The target was a UPF0033 domain-containing protein from Caldivirga.

Target sequence: MSTQYEINVSGMSCPTPLNVVARELVKVPIGSRFVIKTDDYVCYMMLLRFLKILGESVENNIEQGNSYIIIGVRNT

Starting nanobody (VHH), numbered sequentially along the chain: QLQLVESGGGLVQAGGSLRLSCTASGSTDFFGWFRQGPGKEREFVAVIEYNGIFFYYVDSVKGRFTISRDNAKNTLYLQMNSLKSEDTAVYYCAAQTESPPDYVYWGKGTRVTVSS

A model of the two together, with the target as the first chain:
């Protein structure tokens, strides 16, 4: 299974990751899976809320040390 | 339970302006606008974060619409300028609270009709 839509925003302070994700998500086809990687816990929590209000699905969110990963699906 | 009440919709000629308001029954984190045109799916319009540091617009309204919020009144605004017939829709207010963080509350909507 290939994860073709990665959006890596590690090393960025809030709110920059939200702007980057918003811009990159338009490139993800509806129905396709995407992966967001960040190392800022506040932005990770804001991204989860942002995806939810946008109507995107979050399939999984993983915390590994200071790395935070969100696996989502672009909805119609 | 957060309650959201929109107001300010109406009939306006193309090129005109309207200002929508949405009053929440409590404090919000993300606060935003969506719209649903005739026969279409509901679409994102704009969102603003509590401190106003982050805001985002769909491309089709950039430069014409301005989102803002007044946290003392728990109120969200959408200033709509240079209105076009394709802006005709029911406009919905949506909001999240910090707790519970994964829930989105919705208003009942306010109708905007732009005549040519």
């Amino acid at each position: 299974m290939s994860t073709q839509y990665e959006i890596n925003v590690s090393g960025m302070s809030c709110p920059t990751p939200l702007n980057v994700v918003a811009r990159e998500l338009v490139k993800v086809p509806i129905g396709s899976r995407f992966v967001i990687k960040t190392d800022d816990y506040v932005c990770y929590m804001m991204l989860l809320r942002f995806l939810k209000i946008l109507g995107e699905s979050v399939e999984n969110n993983i915390e590994q040390g200071n790395s935070y990963i969100i696996i989502g699906v672009r909805n119609t | 339970q957060l309650q959201l009440v929109e107001s300010g919709g109406g009939l306006v000629q193309a090129g005109g302006s309207l200002r929508l308001s949405c009053t929440a029954s409590g404090s919000t984190d993300f606060f935003g606008w969506f719209r649903q045109g005739p026969g279409k799916e509901r679409e994102f319009v704009a969102v603003i974060e509590y401190n106003g540091i982050f805001f985002y617009y769909v491309d089709s309204v950039k430069g014409r619409f301005t989102i803002s919020r007044d946290n003392a009144k728990n109120t969200l605004y959408l200033q709509m300028n240079s209105l076009k017939s394709e802006d005709t829709a029911v406009y919905y207010c949506a909001a999240q609270t910090e707790s519970p963080p994964d829930y989105v509350y919705w208003g009942k909507g306010t109708r905007v009709t732009v005549s040519s």

All the structures and outcomes described here came from computation, and none was measured at the bench.

The predicted outcome of the first variant, which combined F30I, E49L and D102E in the binder, was a large loss of binding. In the starting design, F30 had rested against the target's L18, R49, F50 and I53, E49 had lain against target M46, and D102 had only grazed target K52. The variant could not be placed on the target with any confidence, so there were no new contacts to inspect. F30 had the most to lose, but the three swaps came together and none could be singled out.

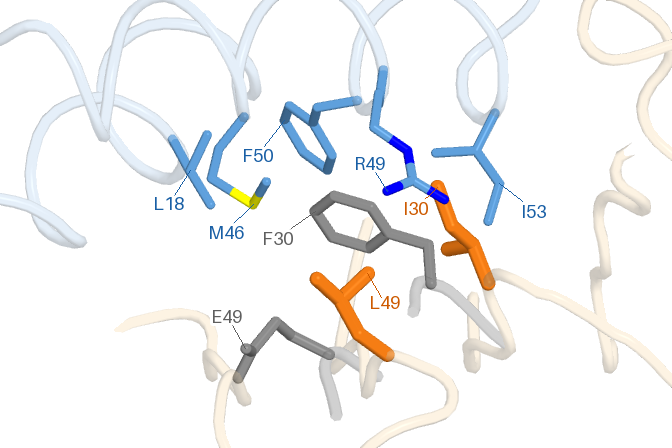
F30I and E49L near target L18, M46, R49, F50 and I53, with old side chains in gray, new ones in orange and target residues in blue. Here and below, any dashes link polar atoms that lie close in one sampled model; the description keeps to bonds found in a majority of the models.

As for F30L alone, again made in the starting design, the binder was predicted to end up binding far worse. Once more there was no reliable binding geometry. Leucine kept the position hydrophobic, so hydrophobicity alone seemed insufficient. The likely reading was that the patch around target R49, F50 and I53 needed the reach and flat face of an aromatic ring.

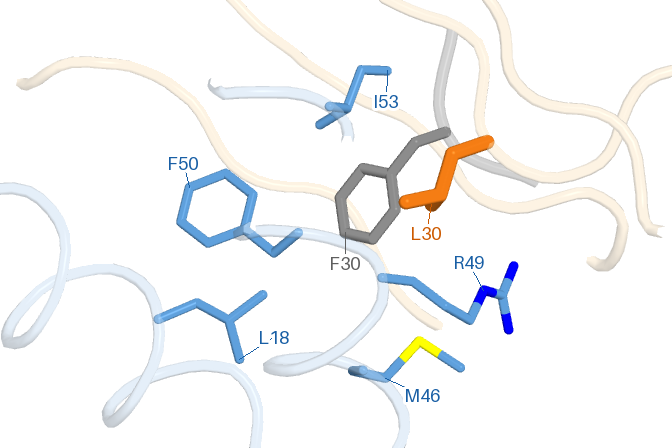
F30L with target L18, M46, R49, F50 and I53.

Q96L, when placed in the starting design, shifted predicted binding favorably. The glutamine had hydrogen bonded to the backbone of target R49 and leaned on target R49 and I53. Leucine gave up that bond, kept both packing partners and added target K52, while a backbone hydrogen bond from binder E98 to target R49 also disappeared. Arginine and lysine carry their charges on long hydrocarbon stems, and covering those stems beside an isoleucine was probably worth more than the lost polar contacts. This variant became the best design so far.

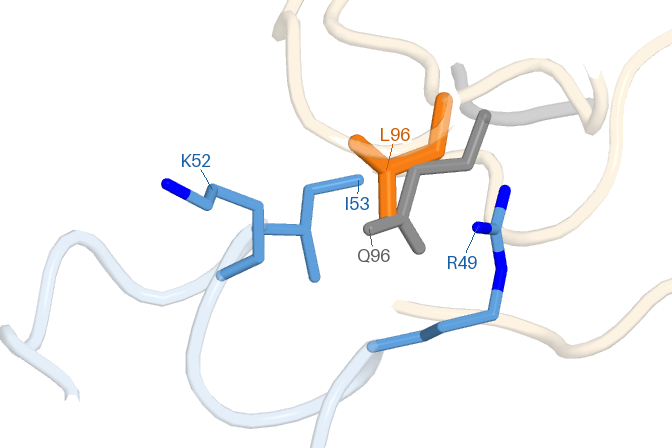
Q96L with target R49, K52 and I53.

As a result of Y103T, predicted affinity was neither gained nor lost. Neither the tyrosine nor the threonine kept up any contact with the target, which probably explained why so large a ring could go unmissed. The neighboring binder residue, D102, picked up a backbone hydrogen bond to target K52 without evident benefit, and the swap was not kept.

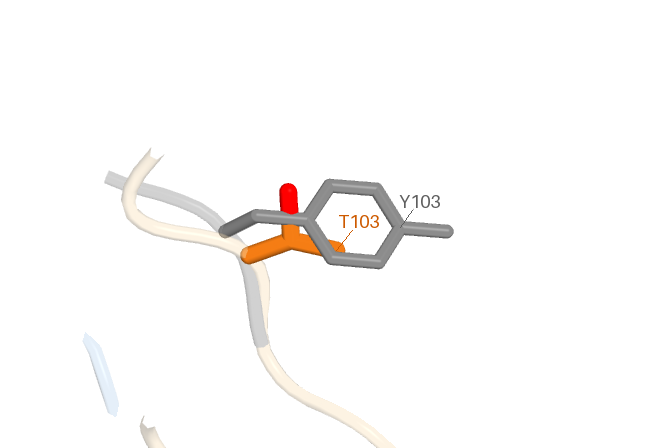
Y103T, with no target residue near enough to be drawn.

The computed outcome of E49D in the binder was no real change in binding. Aspartate lay against target M46 just as glutamate had, and the backbone bond from binder D102 to target K52 appeared again. The position apparently tolerated a side chain one carbon shorter with the same charge. The best design so far retained its glutamate.

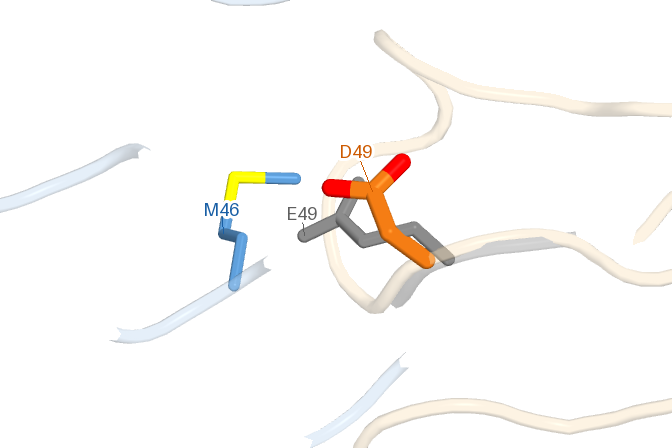
Binder E49D with target M46.

With F55T, the binder was expected to bind about as well as before. Phenylalanine and threonine alike only brushed target N19, so the ring seemed to contribute little at this edge of the interface. The swap was set aside.

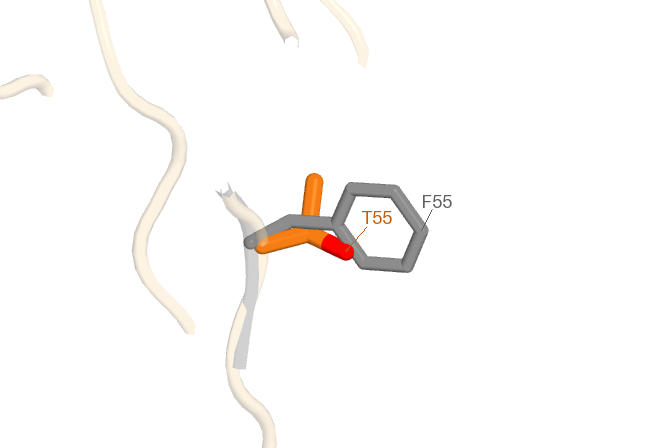
F55T, with no target residue within drawing distance.

N51S, P101F and Y103T, placed together in the best design so far, left predicted binding where it was. Binder position 51 had no lasting contact before or after. P101 had made a backbone hydrogen bond to target R49, whereas the new F101 merely grazed target K52, as did T103. Binder D102 gained its backbone bond to target K52, so the loop may simply have traded one hydrogen bond for another while the new ring found little to cover. The variant was not adopted.

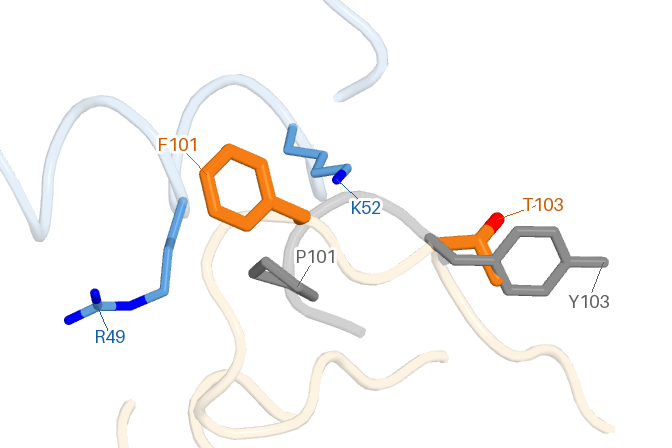
P101F and Y103T with target R49 and K52.

As a result of S99D, modelled affinity neither rose nor fell. An extra acid might have been expected to suit a surface bearing the target's R49 and K52, but neither serine nor aspartate engaged the target in any consistent way. The best design so far still carried only Q96L.

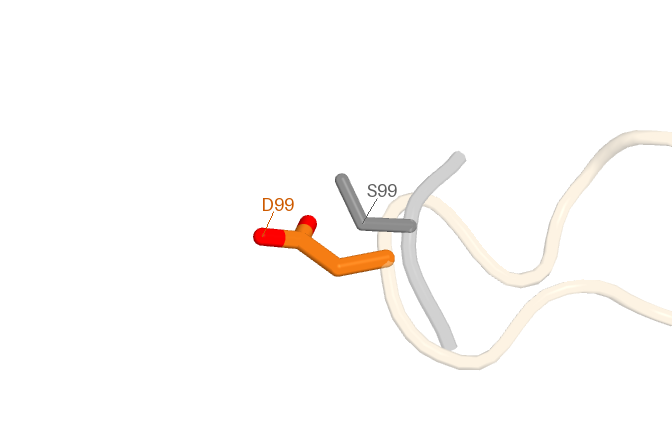
S99D, with no target residue close enough to show.

The predicted outcome of S99D, P101F and Y103T together was a gain in binding. Position 101 again lost its backbone hydrogen bond to target R49, but this time the phenylalanine settled against target L48 and R49. Binder D102 made its backbone bond to target K52, T103 brushed that same lysine, and D99 still had no stable partner.

A ring laid over a leucine and an arginine was a plausible source of the gain, yet the credit belonged to the combination. S99D and Y103T had each been neutral alone, and P101F with Y103T had been neutral alongside N51S. Perhaps the aspartate influenced the loop's shape or its attraction to the basic patch, although no direct contact showed this. All three swaps joined Q96L in the best design so far.

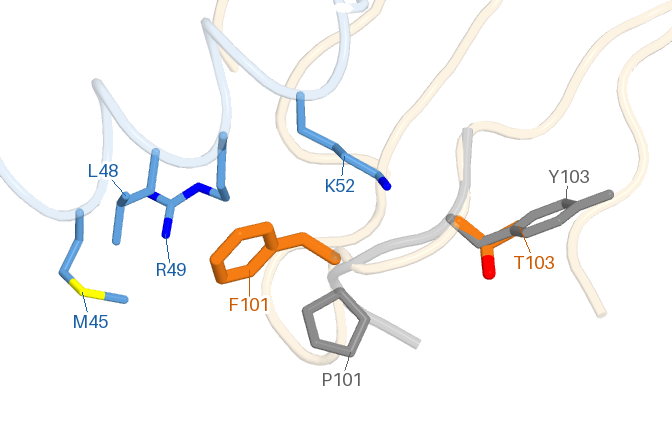
P101F and Y103T with target M45, L48, R49 and K52.

As for F31M, N51S and T97A, the binder was predicted to hold on about as well as before. Position 31 only skimmed target I53 with either side chain, and position 51 remained uninvolved. T97 had scarcely reached target R49, while A97 made a backbone hydrogen bond to it. Binder D102 also formed a salt bridge with that arginine, and binder F30 reached target M46. In exchange, binder L96 came off target I53, and F101 came off target L48 and R49. The new contacts and the lost packing appeared to cancel, and these swaps were not carried forward.

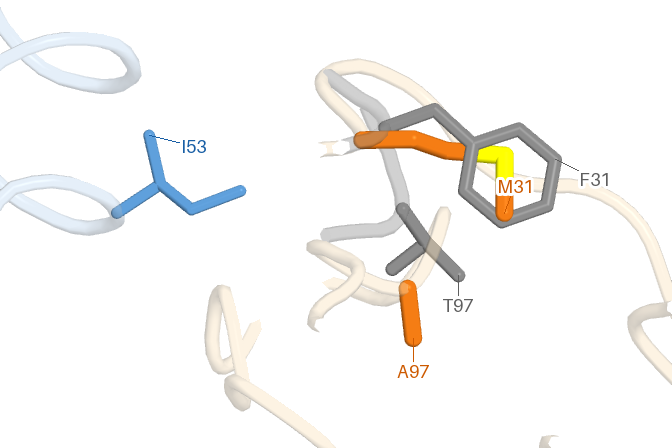
F31M and T97A with target I53.

F55T, tried again in what was now the best design so far, left computed binding unmoved. As before, either side chain made only glancing contact with target N19. Seeing this in two backgrounds strengthened the view that the position was peripheral, and F55 stayed.

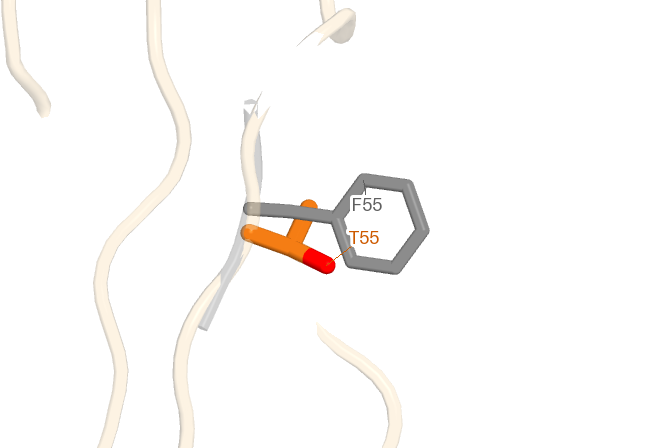
F55T, with no target residue lying near enough to appear.

As a result of E49V, F55H and A94M, a great deal of predicted affinity was lost. Binder E49 had rested on target M46, while F55 and A94 had only just reached target N19 and I53, respectively. No dependable complex emerged for the variant, so its contacts could not supply a cause. Valine removed the acid at binder position 49, and methionine may have been too bulky for a space that had held alanine, but these possibilities could not be separated. All three swaps were dropped.

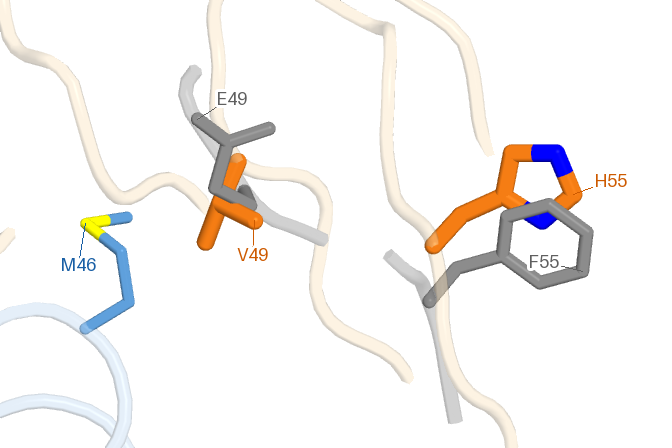
Binder E49V and F55H with target M46.

The predicted outcome of F30Y was no real change in binding. Tyrosine preserved the phenylalanine's packing against target R49, F50 and I53, and it also lay against target M46 and hydrogen bonded to its backbone. Elsewhere, binder F101 gained contact with target K52, while binder D29 lost its salt bridge to target R49. That loss, or the cost of taking a hydroxyl out of water, may have offset the additions. Beside F30L, the result suggested that the aromatic ring was the feature that mattered. F30 was retained.

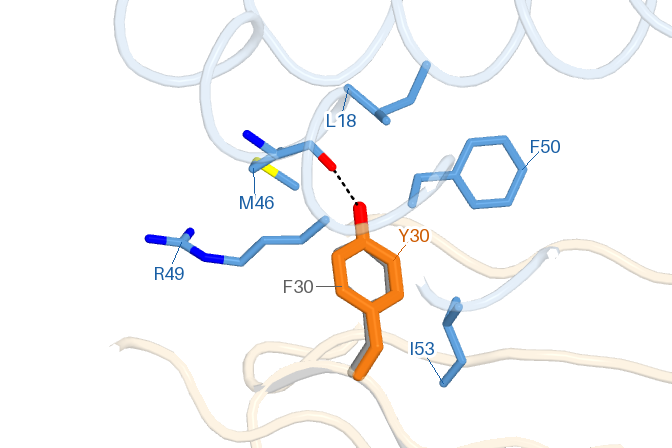
F30Y with target L18, M46, R49, F50 and I53.

As for I53D, at the binder's own position 53, the variant was modelled to bind about as well as before. The isoleucine had leaned on target M46, whereas the aspartate only skimmed target P15, and binder F30 regained its contact with target L18. Since a charge could replace a hydrophobic side chain at so little cost, the position probably sat at the rim, with access to water. The swap was not kept.

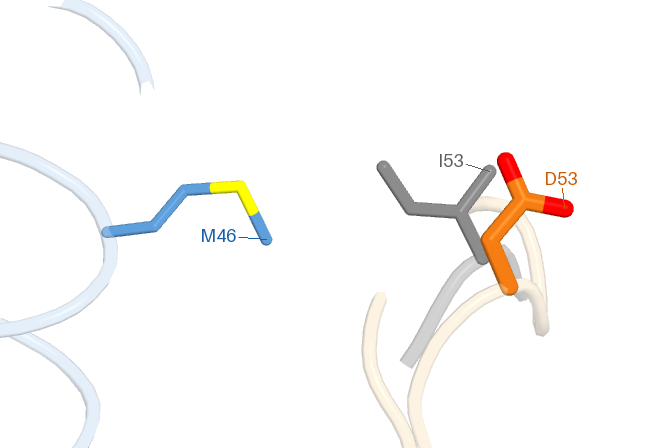
Binder I53D with target M46.

Y56T, when placed in the best design so far, shifted predicted binding sharply for the worse. The tyrosine had covered target A22. Threonine instead lay against target L18 and hydrogen bonded to target N19, and contacts changed well beyond the swap. Binder F44 moved onto target A22 and F50, and binder F34 onto target L54. Meanwhile, binder F30 and F54 both left target F50, and F54 also left target N19. The binder seemed to have reseated itself, perhaps because a large side chain was needed to fill the space over the small alanine. Y56 stayed.

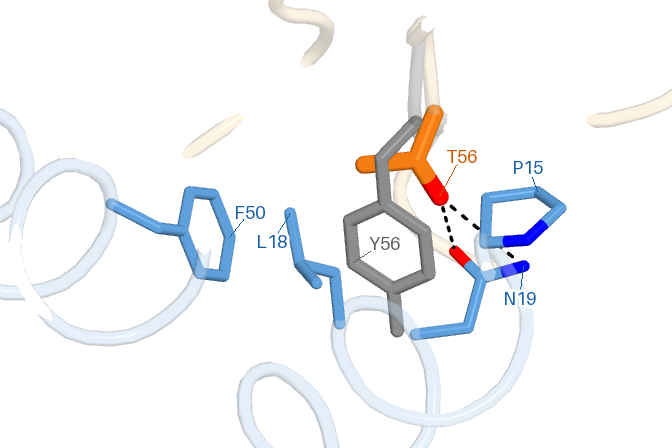
Y56T, with the old binder laid onto the new pose, beside target P15, L18, N19 and F50.

As a result of E49D, I53D and T97A in the binder, computed affinity fell. D49 still rested on target M46, but D53 gave up that methionine and merely grazed target P15. A97 made a backbone hydrogen bond to target R49, binder D102 formed a salt bridge with the same arginine, and binder F30 picked up target L18. As in the earlier variant containing T97A, binder L96 came off target I53, and F101 came off target L48 and R49.

That repetition hinted that T97A rearranged the loop, though the earlier variant had absorbed the change. E49D and I53D had each been tolerated alone, so the loss may have come from small costs adding up, possibly including two acids placed close together. None of these swaps was adopted.

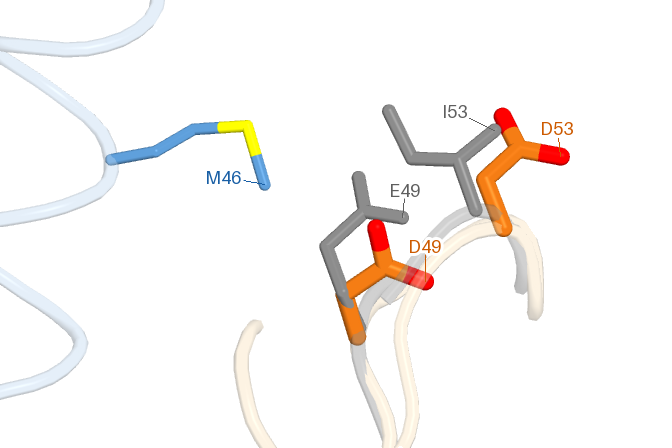
Binder E49D and I53D with target M46.

The predicted outcome of F30Y, E49I and F54I was a large loss of binding. Binder F30 had covered target R49, F50 and I53, binder E49 had met target M46, and binder F54 had spanned target L18, N19 and F50. The variant found no convincing position on the target. Because F30Y had been neutral alone, suspicion fell on the loss of the acid at 49 or of the ring at 54, but neither of those swaps had been tested by itself. The best design so far was unchanged.

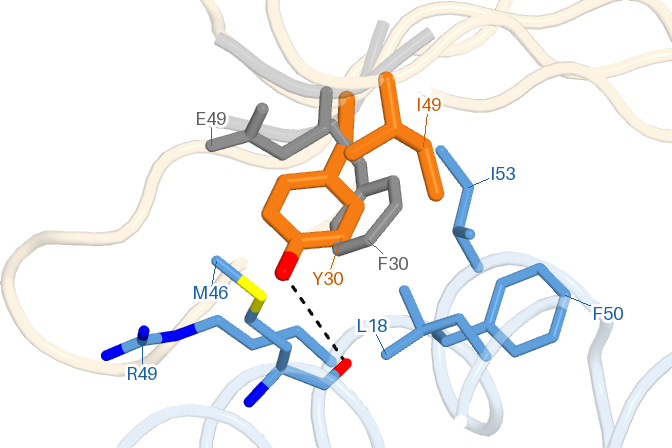
Binder F30Y and E49I with target L18, M46, R49, F50 and I53.

As for E49T, L96D and E98L, the binder was expected to end up binding far worse. T49 kept only a slight hold on target M46, and position 98 just brushed target R49 with either side chain. D96 formed a salt bridge with target R49 but surrendered the leucine's packing on target R49, K52 and I53. Binder V47 also lost target F50 and I53, and F101 lost target L48. New contacts from binder F30 to target L18, from binder I53 to target P15, and from the backbone of binder P100 to target K52 did not make up the difference. Read alongside Q96L, this suggested that position 96 did better covering the helix than pairing with its charges, although the other two swaps could have shared the blame. The variant was discarded.

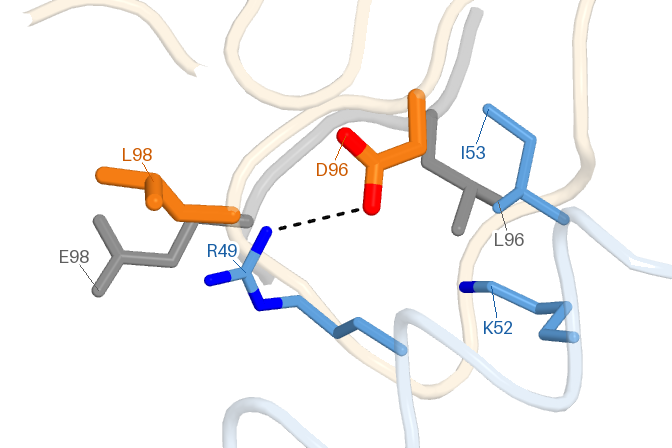
L96D and E98L with target R49, K52 and I53.

The best design overall carried Q96L, S99D, P101F and Y103T. It was predicted to bind far better than the starting nanobody, and its interface was modelled with confidence.

Final sequence: QLQLVESGGGLVQAGGSLRLSCTASGSTDFFGWFRQGPGKEREFVAVIEYNGIFFYYVDSVKGRFTISRDNAKNTLYLQMNSLKSEDTAVYYCAALTEDPFDTVYWGKGTRVTVSS

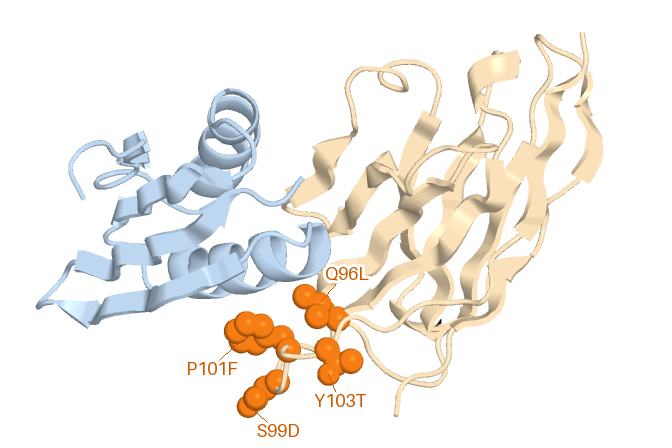
The whole final complex, with the target in pale blue, the binder in pale orange and the side chains that differ from the start as orange spheres.

What the predictions favored was broad hydrophobic coverage of the target's helical surface from M46 to L54, including the stems of R49 and K52. Binder position 30 needed an aromatic ring, phenylalanine or tyrosine, over target R49, F50 and I53, and position 96 did best as leucine. F101 extended the coverage to target L48, but paid off only in the company of D99 and T103. Binder F34, F44, V47 and V104 completed this surface, though they were never varied. On the neighboring helix, binder F54 lay across target L18 and N19, and position 56 favored its large tyrosine over target A22. Polar support came from the salt bridge between binder D29 and target R49, and from the backbone bond between binder D102 and target K52.

The predictions argued against an aliphatic side chain at binder position 30, a small one at 56 and, less directly, a charge at 96 or the loss of the ring at 54. Binder position 49 was safest left acidic, since every variant that removed the acid fared far worse, although each also carried other swaps. Binder positions 51, 53 and 55 were more forgiving. New hydrogen bonds and salt bridges brought no predicted gain when they came at the expense of packing against the target's L48, R49, F50 and I53.